Tuning an antibody against a YcaO domain-containing protein

The target is a YcaO domain-containing protein from Bacillaceae, or possibly one domain of it. The site spans a strand and its adjoining loop, a helical stretch and neighbouring loops. The binder is an antibody Fv. Every structure and effect here is a prediction, with no binding measurements behind it.

Target sequence: MKIRSIRKCVELEVFDIHIKRGFTIIIEVFNRSNDYVGFAMTTYQKYECFTGVGYHKNQKECALAAYNDLLSQISRDCTLK

Starting antibody: VH: QVQLVQSGAEVKKPGSSVKVSCKVSGGSDGLHADNWVRQAPGQGLEWMGRIIPFNGNTNYAQKFQGRVTITADESTSTAYMELSSLRSEDTAVYYCARDEYEEHKIIWGQGTMVTVSS VL: DIQMTQSPSSLSASVGDRVTITCQASQDISKFLNWYQHKPGKAPNLLISDATYLETGVPSRFSGSGSGTHFTFTISSLQPEDIATYYCQHDEFLRFWTFGQGTKLEIK

The predicted pose of the binder on its target:
Amino acid sequence: MKIRSIRKCVELEVFDIHIKRGFTIIIEVFNRSNDYVGFAMTTYQKYECFTGVGYHKNQKECALAAYNDLLSQISRDCTLK
Amino acid sequence: QVQLVQSGAEVKKPGSSVKVSCKVSGGSDGLHADNWVRQAPGQGLEWMGRIIPFNGNTNYAQKFQGRVTITADESTSTAYMELSSLRSEDTAVYYCARDEYEEHKIIWGQGTMVTVSS
Amino acid sequence: DIQMTQSPSSLSASVGDRVTITCQASQDISKFLNWYQHKPGKAPNLLISDATYLETGVPSRFSGSGSGTHFTFTISSLQPEDIATYYCQHDEFLRFWTFGQGTKLEIK
């Protein structure tokens, strides 16, 4: 995972990962009392119905969990043809 | 620099199976997929399938569904393609190709000739 | 399913000629169309990605254009080393690849 930029908001960090030209993964990581929750989505309109979800006590690991969940949904064999 | 080195040429009988290996050296730790493409004599390039080693997810072209198995061994940095129930029309050069998504690169192996004859 | 159709299937041209190959997709694939050069005994060589992006080290005589369903590949001044079969290819990110049937290019 190669993070291109980090945008900060109160209680929220947004990660941009450039996968291919025209295909960026955006991860929103929300700070909670005891951990983080992350939501990963893509700029590729064809995959807009997919959202990855991650949970972790560490912010970066939370982003990674959401990222991996999104990738698993997109690449799952039963959804391809 | 990333390099893909494939196993050597094979001669097979109809009805048997073949397993071609593709060893990757110098690969990045970013997201990647290992694709398999073949070319039969006088024919075009034909995508067979791919694996995403990170999660083990595979996708196969419908033509090969049920006969092809693509696997990866992360401990040896090696991908494999196995084609079963071989026929004479499976005679082709078989290529592996690594799509290194975050590096914006596609790297090809040298090709493996598989000849199916009685 | 996405199908890619190339035209022409083969062509013969002289050194210095402008060569044009087209590719038609069965559905809108945006700009996600690559062009490959394939010579006998060698691995396929990616020339152009995302319809128009010239890959590093590829000579400037090669170019691509188009989006949606209609794409064009051009060699502005054909060289002897350009004898090859050329393929368009759609990349459906993280899922599959689809190749056109190829265009065999020969020098007169």

Residues are numbered sequentially along each chain, without an antibody numbering scheme. Each step is compared with the parent sequence, meaning the best design so far.

Q: Heavy-chain His104, in CDR-H3, rests against the target's Lys20. What does His104Ser do?

A: It is predicted to be neutral, and the parent sequence stays. Serine only grazes Lys20, which suggests that the histidine's contact contributes little.

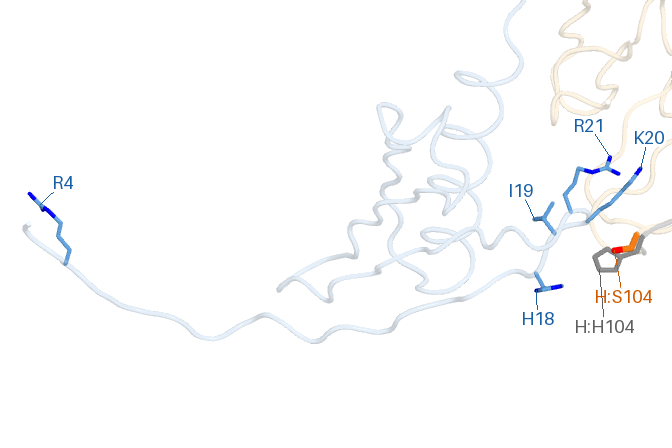
Heavy-chain His104Ser near target Lys20, with the old side chain gray, the new one orange and target residues blue. Dashes in these pictures mark polar contacts in a single prediction; the description keeps to bonds found in a majority of the models.

Q: Heavy-chain Thr58 brushes the target's Asp77, and light-chain Asp91 forms a salt bridge with its Lys20. How does the pair Thr58Val/Asp91Leu fare?

A: It underperforms badly in silico, with no reliable binding pose. Leucine cannot balance the lysine's charge, making Asp91Leu the likelier cause, though the substitutions are not tested separately.

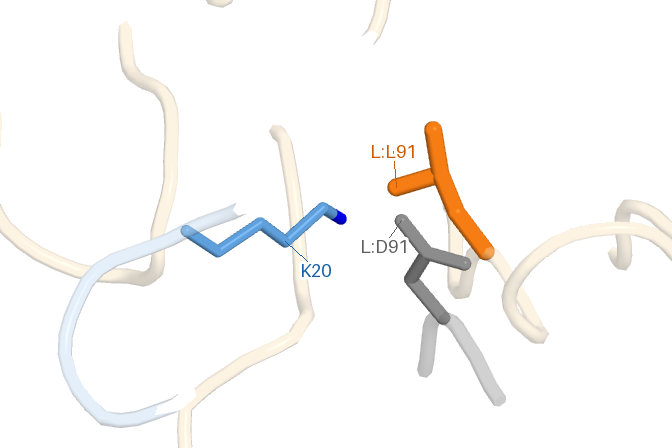
Light-chain Asp91Leu beside target Lys20.

Q: Heavy-chain Tyr101, in CDR-H3, lies against the target's Ile19 and Lys20. What happens with Tyr101Gly?

A: The variant is far less likely to bind, by the model, which cannot place it with confidence. Glycine removes the ring covering these residues and may also loosen the loop.

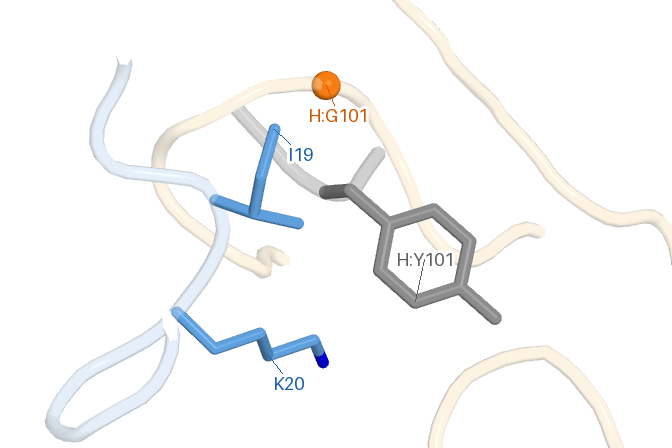
Heavy-chain Tyr101Gly, laid onto the parent sequence's pose, with target Ile19 and Lys20.

Q: In CDR-H2, heavy-chain Phe54 touches the target's Asn68 and Leu71, while Asn57 hydrogen-bonds to its Ser75 and the Ser72 backbone. What comes of Phe54Arg/Asn57Thr?

A: The pair strongly outperforms in silico and becomes the parent sequence. Arg54 lies against target Tyr67 and hydrogen-bonds to Asn68, while Thr57 keeps the bond to Ser75. Arginine's long stem and polar tip may suit this partly polar helix face, but neither substitution can be credited alone.

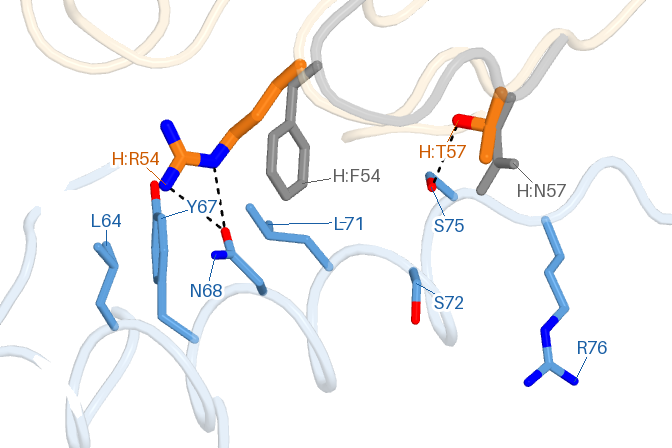
Heavy-chain Phe54Arg/Asn57Thr near target Tyr67, Asn68, Ser72 and Ser75.

Q: Light-chain Phe93, in CDR-L3, sits against the target's Lys20, Phe23 and Tyr44, with a backbone hydrogen bond to its Tyr47. What is the effect of Phe93Trp?

A: It is predicted to be deleterious and is dropped. Tryptophan reaches further, to target Ile19, Ile25 and Thr42, but leaves Lys20, and light-chain Gln27 loses a hydrogen bond to target Lys46. The bigger ring may disturb the surrounding fit.

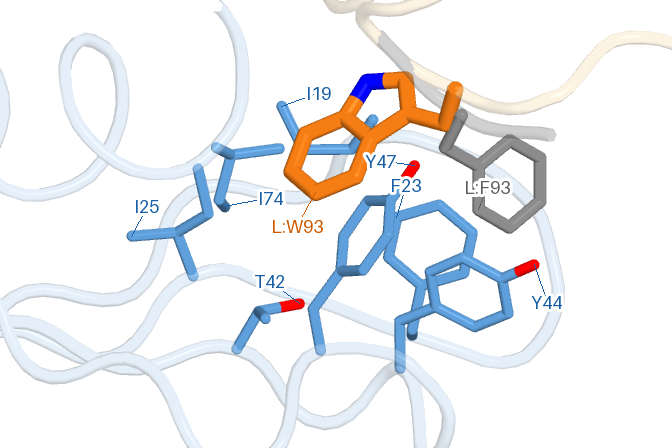
Light-chain Phe93Trp among target Ile19, Phe23, Ile25, Thr42, Tyr44 and Tyr47.

Q: Light-chain Arg95 leans on the target's Tyr47 and hydrogen-bonds to the backbone of its Ile74. How does Arg95Tyr compare?

A: It underperforms by a wide margin in silico and yields no dependable pose. A rigid ring probably cannot reproduce the way arginine's flexible chain delivers a hydrogen-bond donor to the backbone.

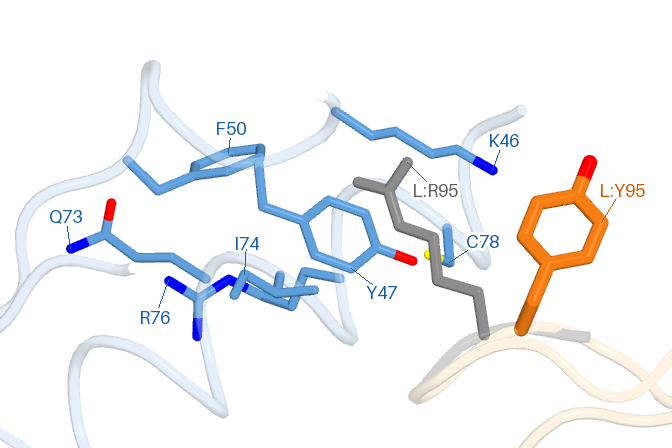
Light-chain Arg95Tyr near target Tyr47 and Ile74.

Q: Light-chain Tyr53, in CDR-L2, touches and hydrogen-bonds to the target's Arg21, and light-chain Leu94 nestles against its Phe23 and Ile74. What follows from Tyr53Asp/Leu94Thr?

A: The model finds this variant much less likely to bind and settles on no trustworthy pose. Aspartate gives up the ring against the arginine, and threonine offers the hydrophobic patch a smaller, more polar partner. Either loss, or both, could be responsible.

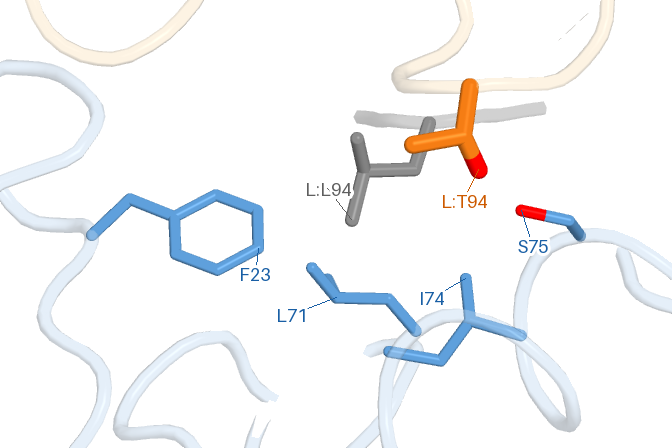
Light-chain Leu94Thr with target Phe23, Leu71, Ile74 and Ser75.

Q: Heavy-chain His104 still rests on the target's Lys20. What about His104Tyr?

A: This is predicted to be beneficial and is carried forward. Tyrosine spreads along the target from His18 through Arg21. Since serine made no real difference, the gain probably comes from covering surface that neither smaller residue reaches.

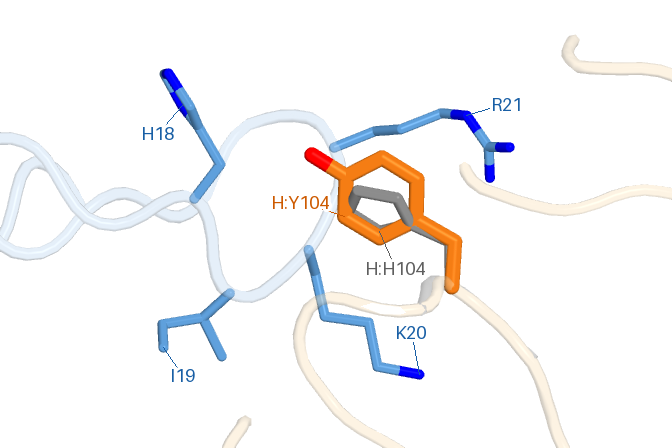
Heavy-chain His104Tyr alongside target His18, Ile19, Lys20 and Arg21.

Q: Light-chain Arg95 now touches the target's Tyr47 and Phe50, bonds to its Ile74 backbone and forms a salt bridge with its Asp77. What does Arg95His do?

A: It is predicted to be severely deleterious, leaving the pose uncertain. Histidine is shorter and mostly uncharged. Taken with the tyrosine result, this suggests that the position needs arginine's reach and positive charge.

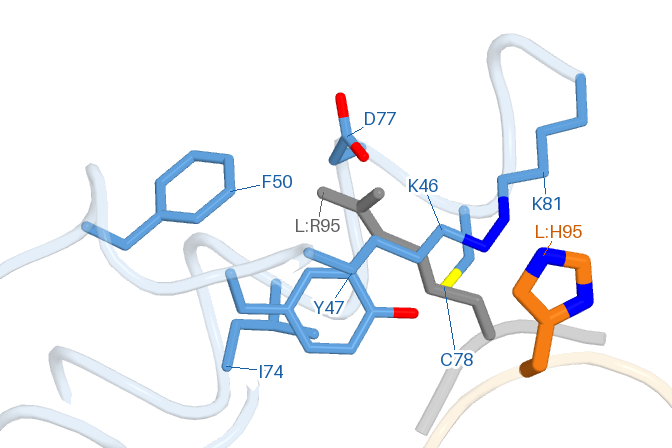
Light-chain Arg95His near target Tyr47, Phe50, Ile74 and Asp77.

Q: Heavy-chain Glu102 contacts the target's Ile17 and Ile19 and makes a backbone-to-backbone hydrogen bond with the latter. How does Glu102Arg fare?

A: It greatly underperforms in silico. Arginine only skims target His18 and Ile19, the backbone bond disappears, and heavy-chain Arg50 loses its bond to the target's Ser75 backbone. A positive charge near this basic stretch may push the loop off the strand.

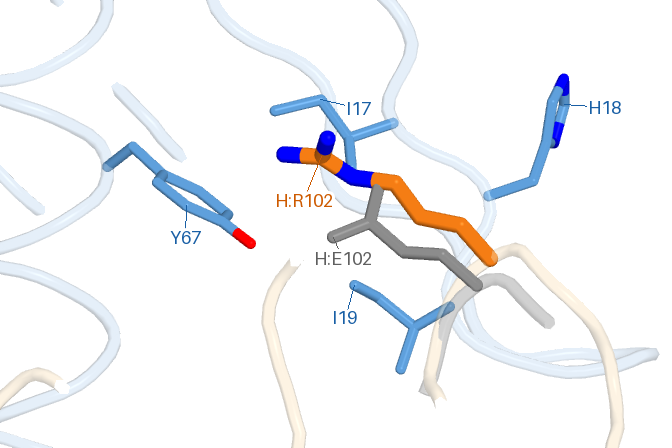
Heavy-chain Glu102Arg with target Ile17, His18, Ile19 and Tyr67.

Q: Heavy-chain Asp99 forms a salt bridge with the target's Lys20, while light-chain Phe96 has no lasting target contact. What is the result of Asp99Gly/Phe96Met?

A: The variant is less likely to bind, by the model, and is set aside. Neither new residue touches the target consistently. The lost salt bridge is a plausible cause, but the methionine could contribute too.

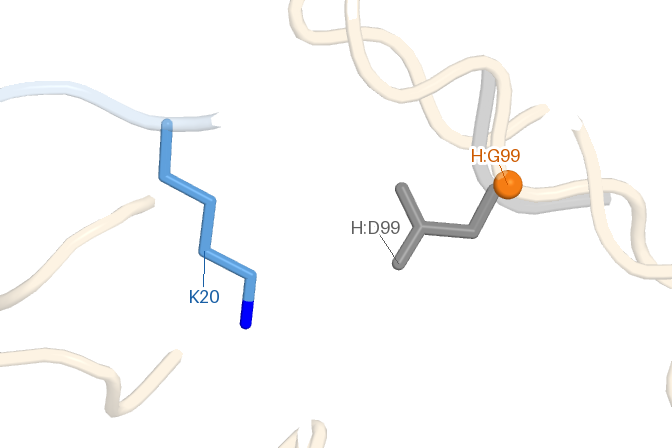
Heavy-chain Asp99Gly beside target Lys20.

Q: Light-chain Phe96, in CDR-L3, makes no persistent contact with the target. What happens with Phe96Leu alone?

A: The predicted effect is strongly deleterious, and no convincing pose emerges. Target contacts do not explain this. The ring may support the loop or the pairing of the chains, a job that methionine perhaps does better than leucine.

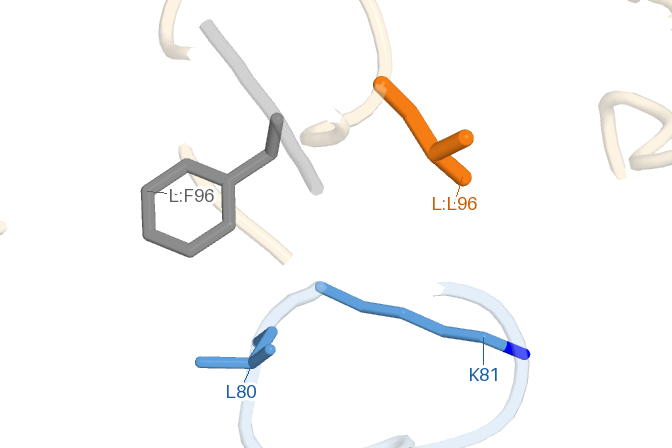
Light-chain Phe96Leu with target Leu80 and Lys81.

Q: Light-chain Phe93 still meets the target's Lys20, Phe23 and Tyr44, with its backbone bonded to target Tyr47. How does Phe93Ile compare?

A: It outperforms in silico and joins the parent sequence. Isoleucine gives up Tyr44 but keeps the other contacts, and light-chain Asp50 gains a salt bridge with target Arg21. With tryptophan worse and isoleucine better, a compact hydrophobic side chain seems to let the neighbouring loops settle best.

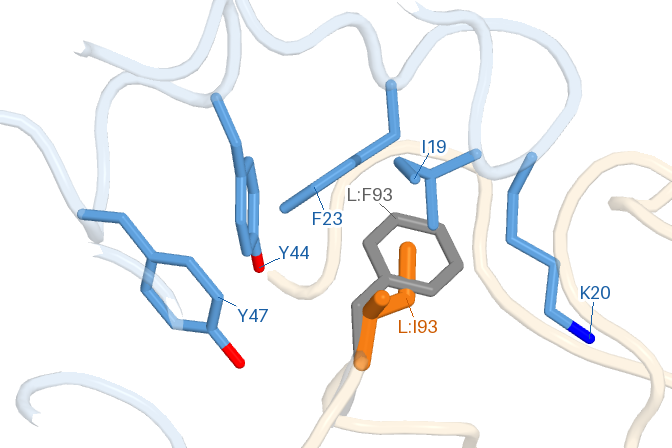
Light-chain Phe93Ile near target Lys20, Phe23, Tyr44 and Tyr47.

Q: Heavy-chain Leu31, in CDR-H1, touches the target's Leu71. What does Leu31Phe bring?

A: By the model, it makes the antibody less likely to bind, so leucine stays. Phenylalanine touches the same residue, while light-chain Arg95 stops packing against target Ile74. Extra bulk may shift the fit along the helix, though the contacts offer only a weak explanation.

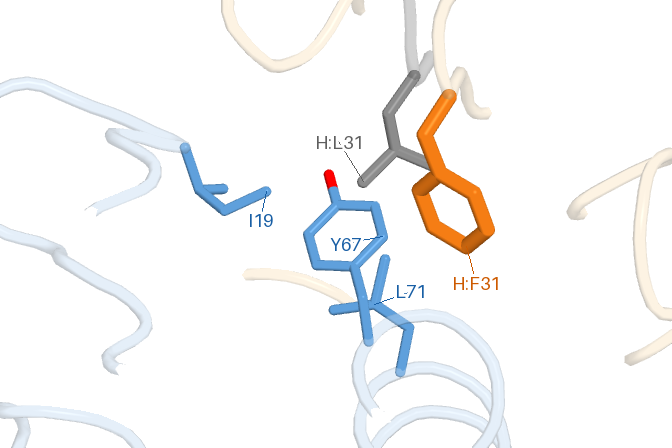
Heavy-chain Leu31Phe with target Ile19, Tyr67 and Leu71.

Q: Light-chain Tyr53 lies against the target's Arg21. What is the effect of Tyr53Lys?

A: It underperforms heavily in silico. Lysine still touches Arg21 but brings like charges together, and heavy-chain Glu102 loses its backbone bond to target Ile19. The earlier variant carrying aspartate here also did poorly, so the ring itself may matter, although that variant had a second substitution.

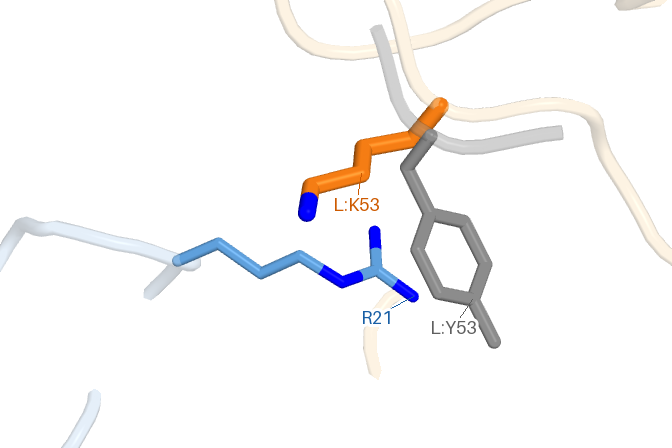
Light-chain Tyr53Lys beside target Arg21.

Q: Light-chain Ser30, in CDR-L1, touches the target's Tyr44, and light-chain Ile93 contacts its Lys20, Phe23 and Tyr47. What comes of Ser30Glu/Ile93Phe?

A: The combination is predicted to be deleterious and is not kept. Both new residues touch Tyr44, but light-chain Phe32 and Leu94 lose contact with target Phe23 and Leu71, respectively. Undoing the earlier gain at position 93 could account for the result, so the glutamate's own effect is unknown.

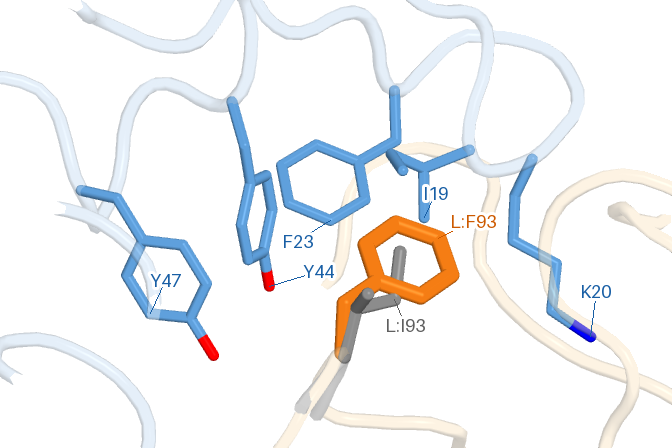
Light-chain Ile93Phe near target Lys20, Phe23, Tyr44 and Tyr47.

Q: Light-chain Glu92 lies against the target's Lys46 and Tyr47 and forms a salt bridge with the lysine. How does Glu92Asp fare?

A: The model finds it about as likely to bind, and the parent sequence is unchanged. Aspartate keeps the salt bridge and hydrogen-bonds to Tyr47, suggesting that either acid can serve here.

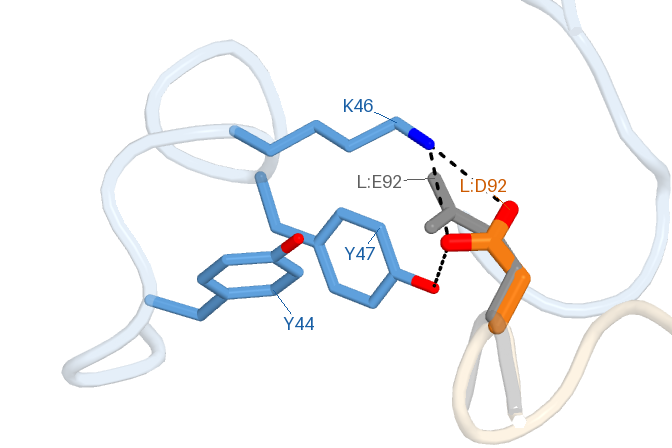
Light-chain Glu92Asp with target Tyr44, Lys46 and Tyr47.

Q: Light-chain Lys31 grazes the target's Arg21 and Gly22, while light-chain Asp50 touches Arg21 and forms a salt bridge with it. What does Lys31Arg/Asp50Glu do?

A: The pair is predicted to be neutral and is not adopted. Arg31 only brushes Gly22, and Glu50 lies against target Lys20 and Arg21 without the salt bridge. Both substitutions preserve charge, and the added packing may offset the lost bridge.

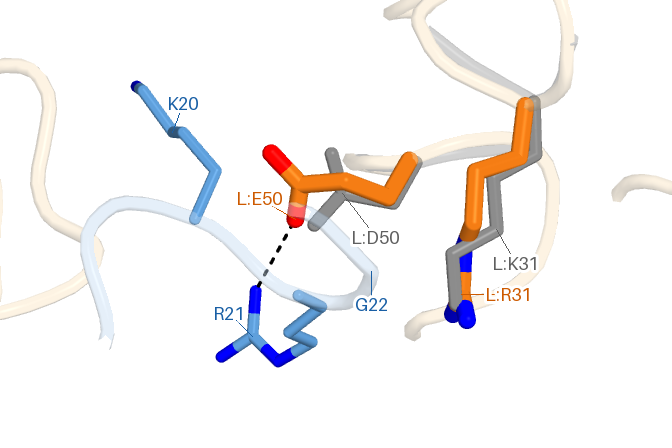
Light-chain Lys31Arg/Asp50Glu near target Lys20, Arg21 and Gly22.

The best design overall carries heavy-chain Phe54Arg/Asn57Thr/His104Tyr and light-chain Phe93Ile. It far outperforms the starting antibody in silico, and its interface is modelled with confidence.

Final antibody: VH: QVQLVQSGAEVKKPGSSVKVSCKVSGGSDGLHADNWVRQAPGQGLEWMGRIIPRNGTTNYAQKFQGRVTITADESTSTAYMELSSLRSEDTAVYYCARDEYEEYKIIWGQGTMVTVSS VL: DIQMTQSPSSLSASVGDRVTITCQASQDISKFLNWYQHKPGKAPNLLISDATYLETGVPSRFSGSGSGTHFTFTISSLQPEDIATYYCQHDEILRFWTFGQGTKLEIK

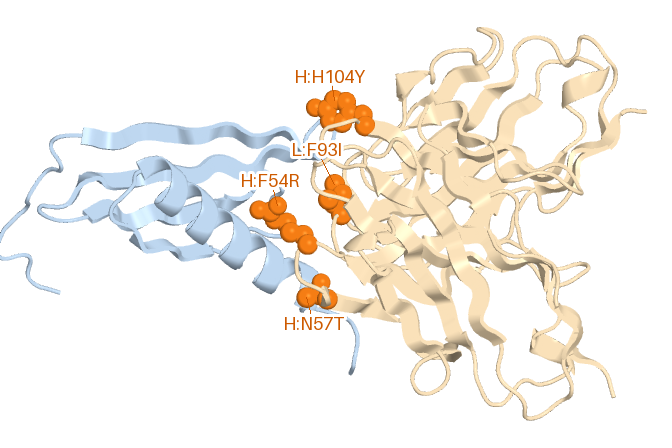
The whole final complex, with the target pale blue, the antibody pale orange and side chains that differ from the start as orange spheres.

So what does this target want? Around its Ile19, Lys20 and Arg21, the predictions favor aromatic cover and negative charge. That means tyrosines at heavy-chain 101 and 104 and light-chain 53, glutamate at heavy-chain 102, and probably the aspartates at heavy-chain 99 and light-chain 91, which were changed only in pairs.

In CDR-L3, they favor an acid at light-chain 92 for target Lys46, compact isoleucine at 93 against target Phe23, and arginine at 95 for target Tyr47, Ile74 and Asp77. Leucine at 94 is probably worth keeping too. Along the target's helix, they favor heavy-chain Leu31 against Leu71, and heavy-chain Arg54 and Thr57 together, bonding to Asn68 and Ser75.

The predictions argue against positive charge at heavy-chain 102 or light-chain 53, larger rings at heavy-chain 31 or light-chain 93, and removing heavy-chain Tyr101 or light-chain Arg95. They also favor leaving light-chain Phe96 in place, even though it makes no lasting contact with the target.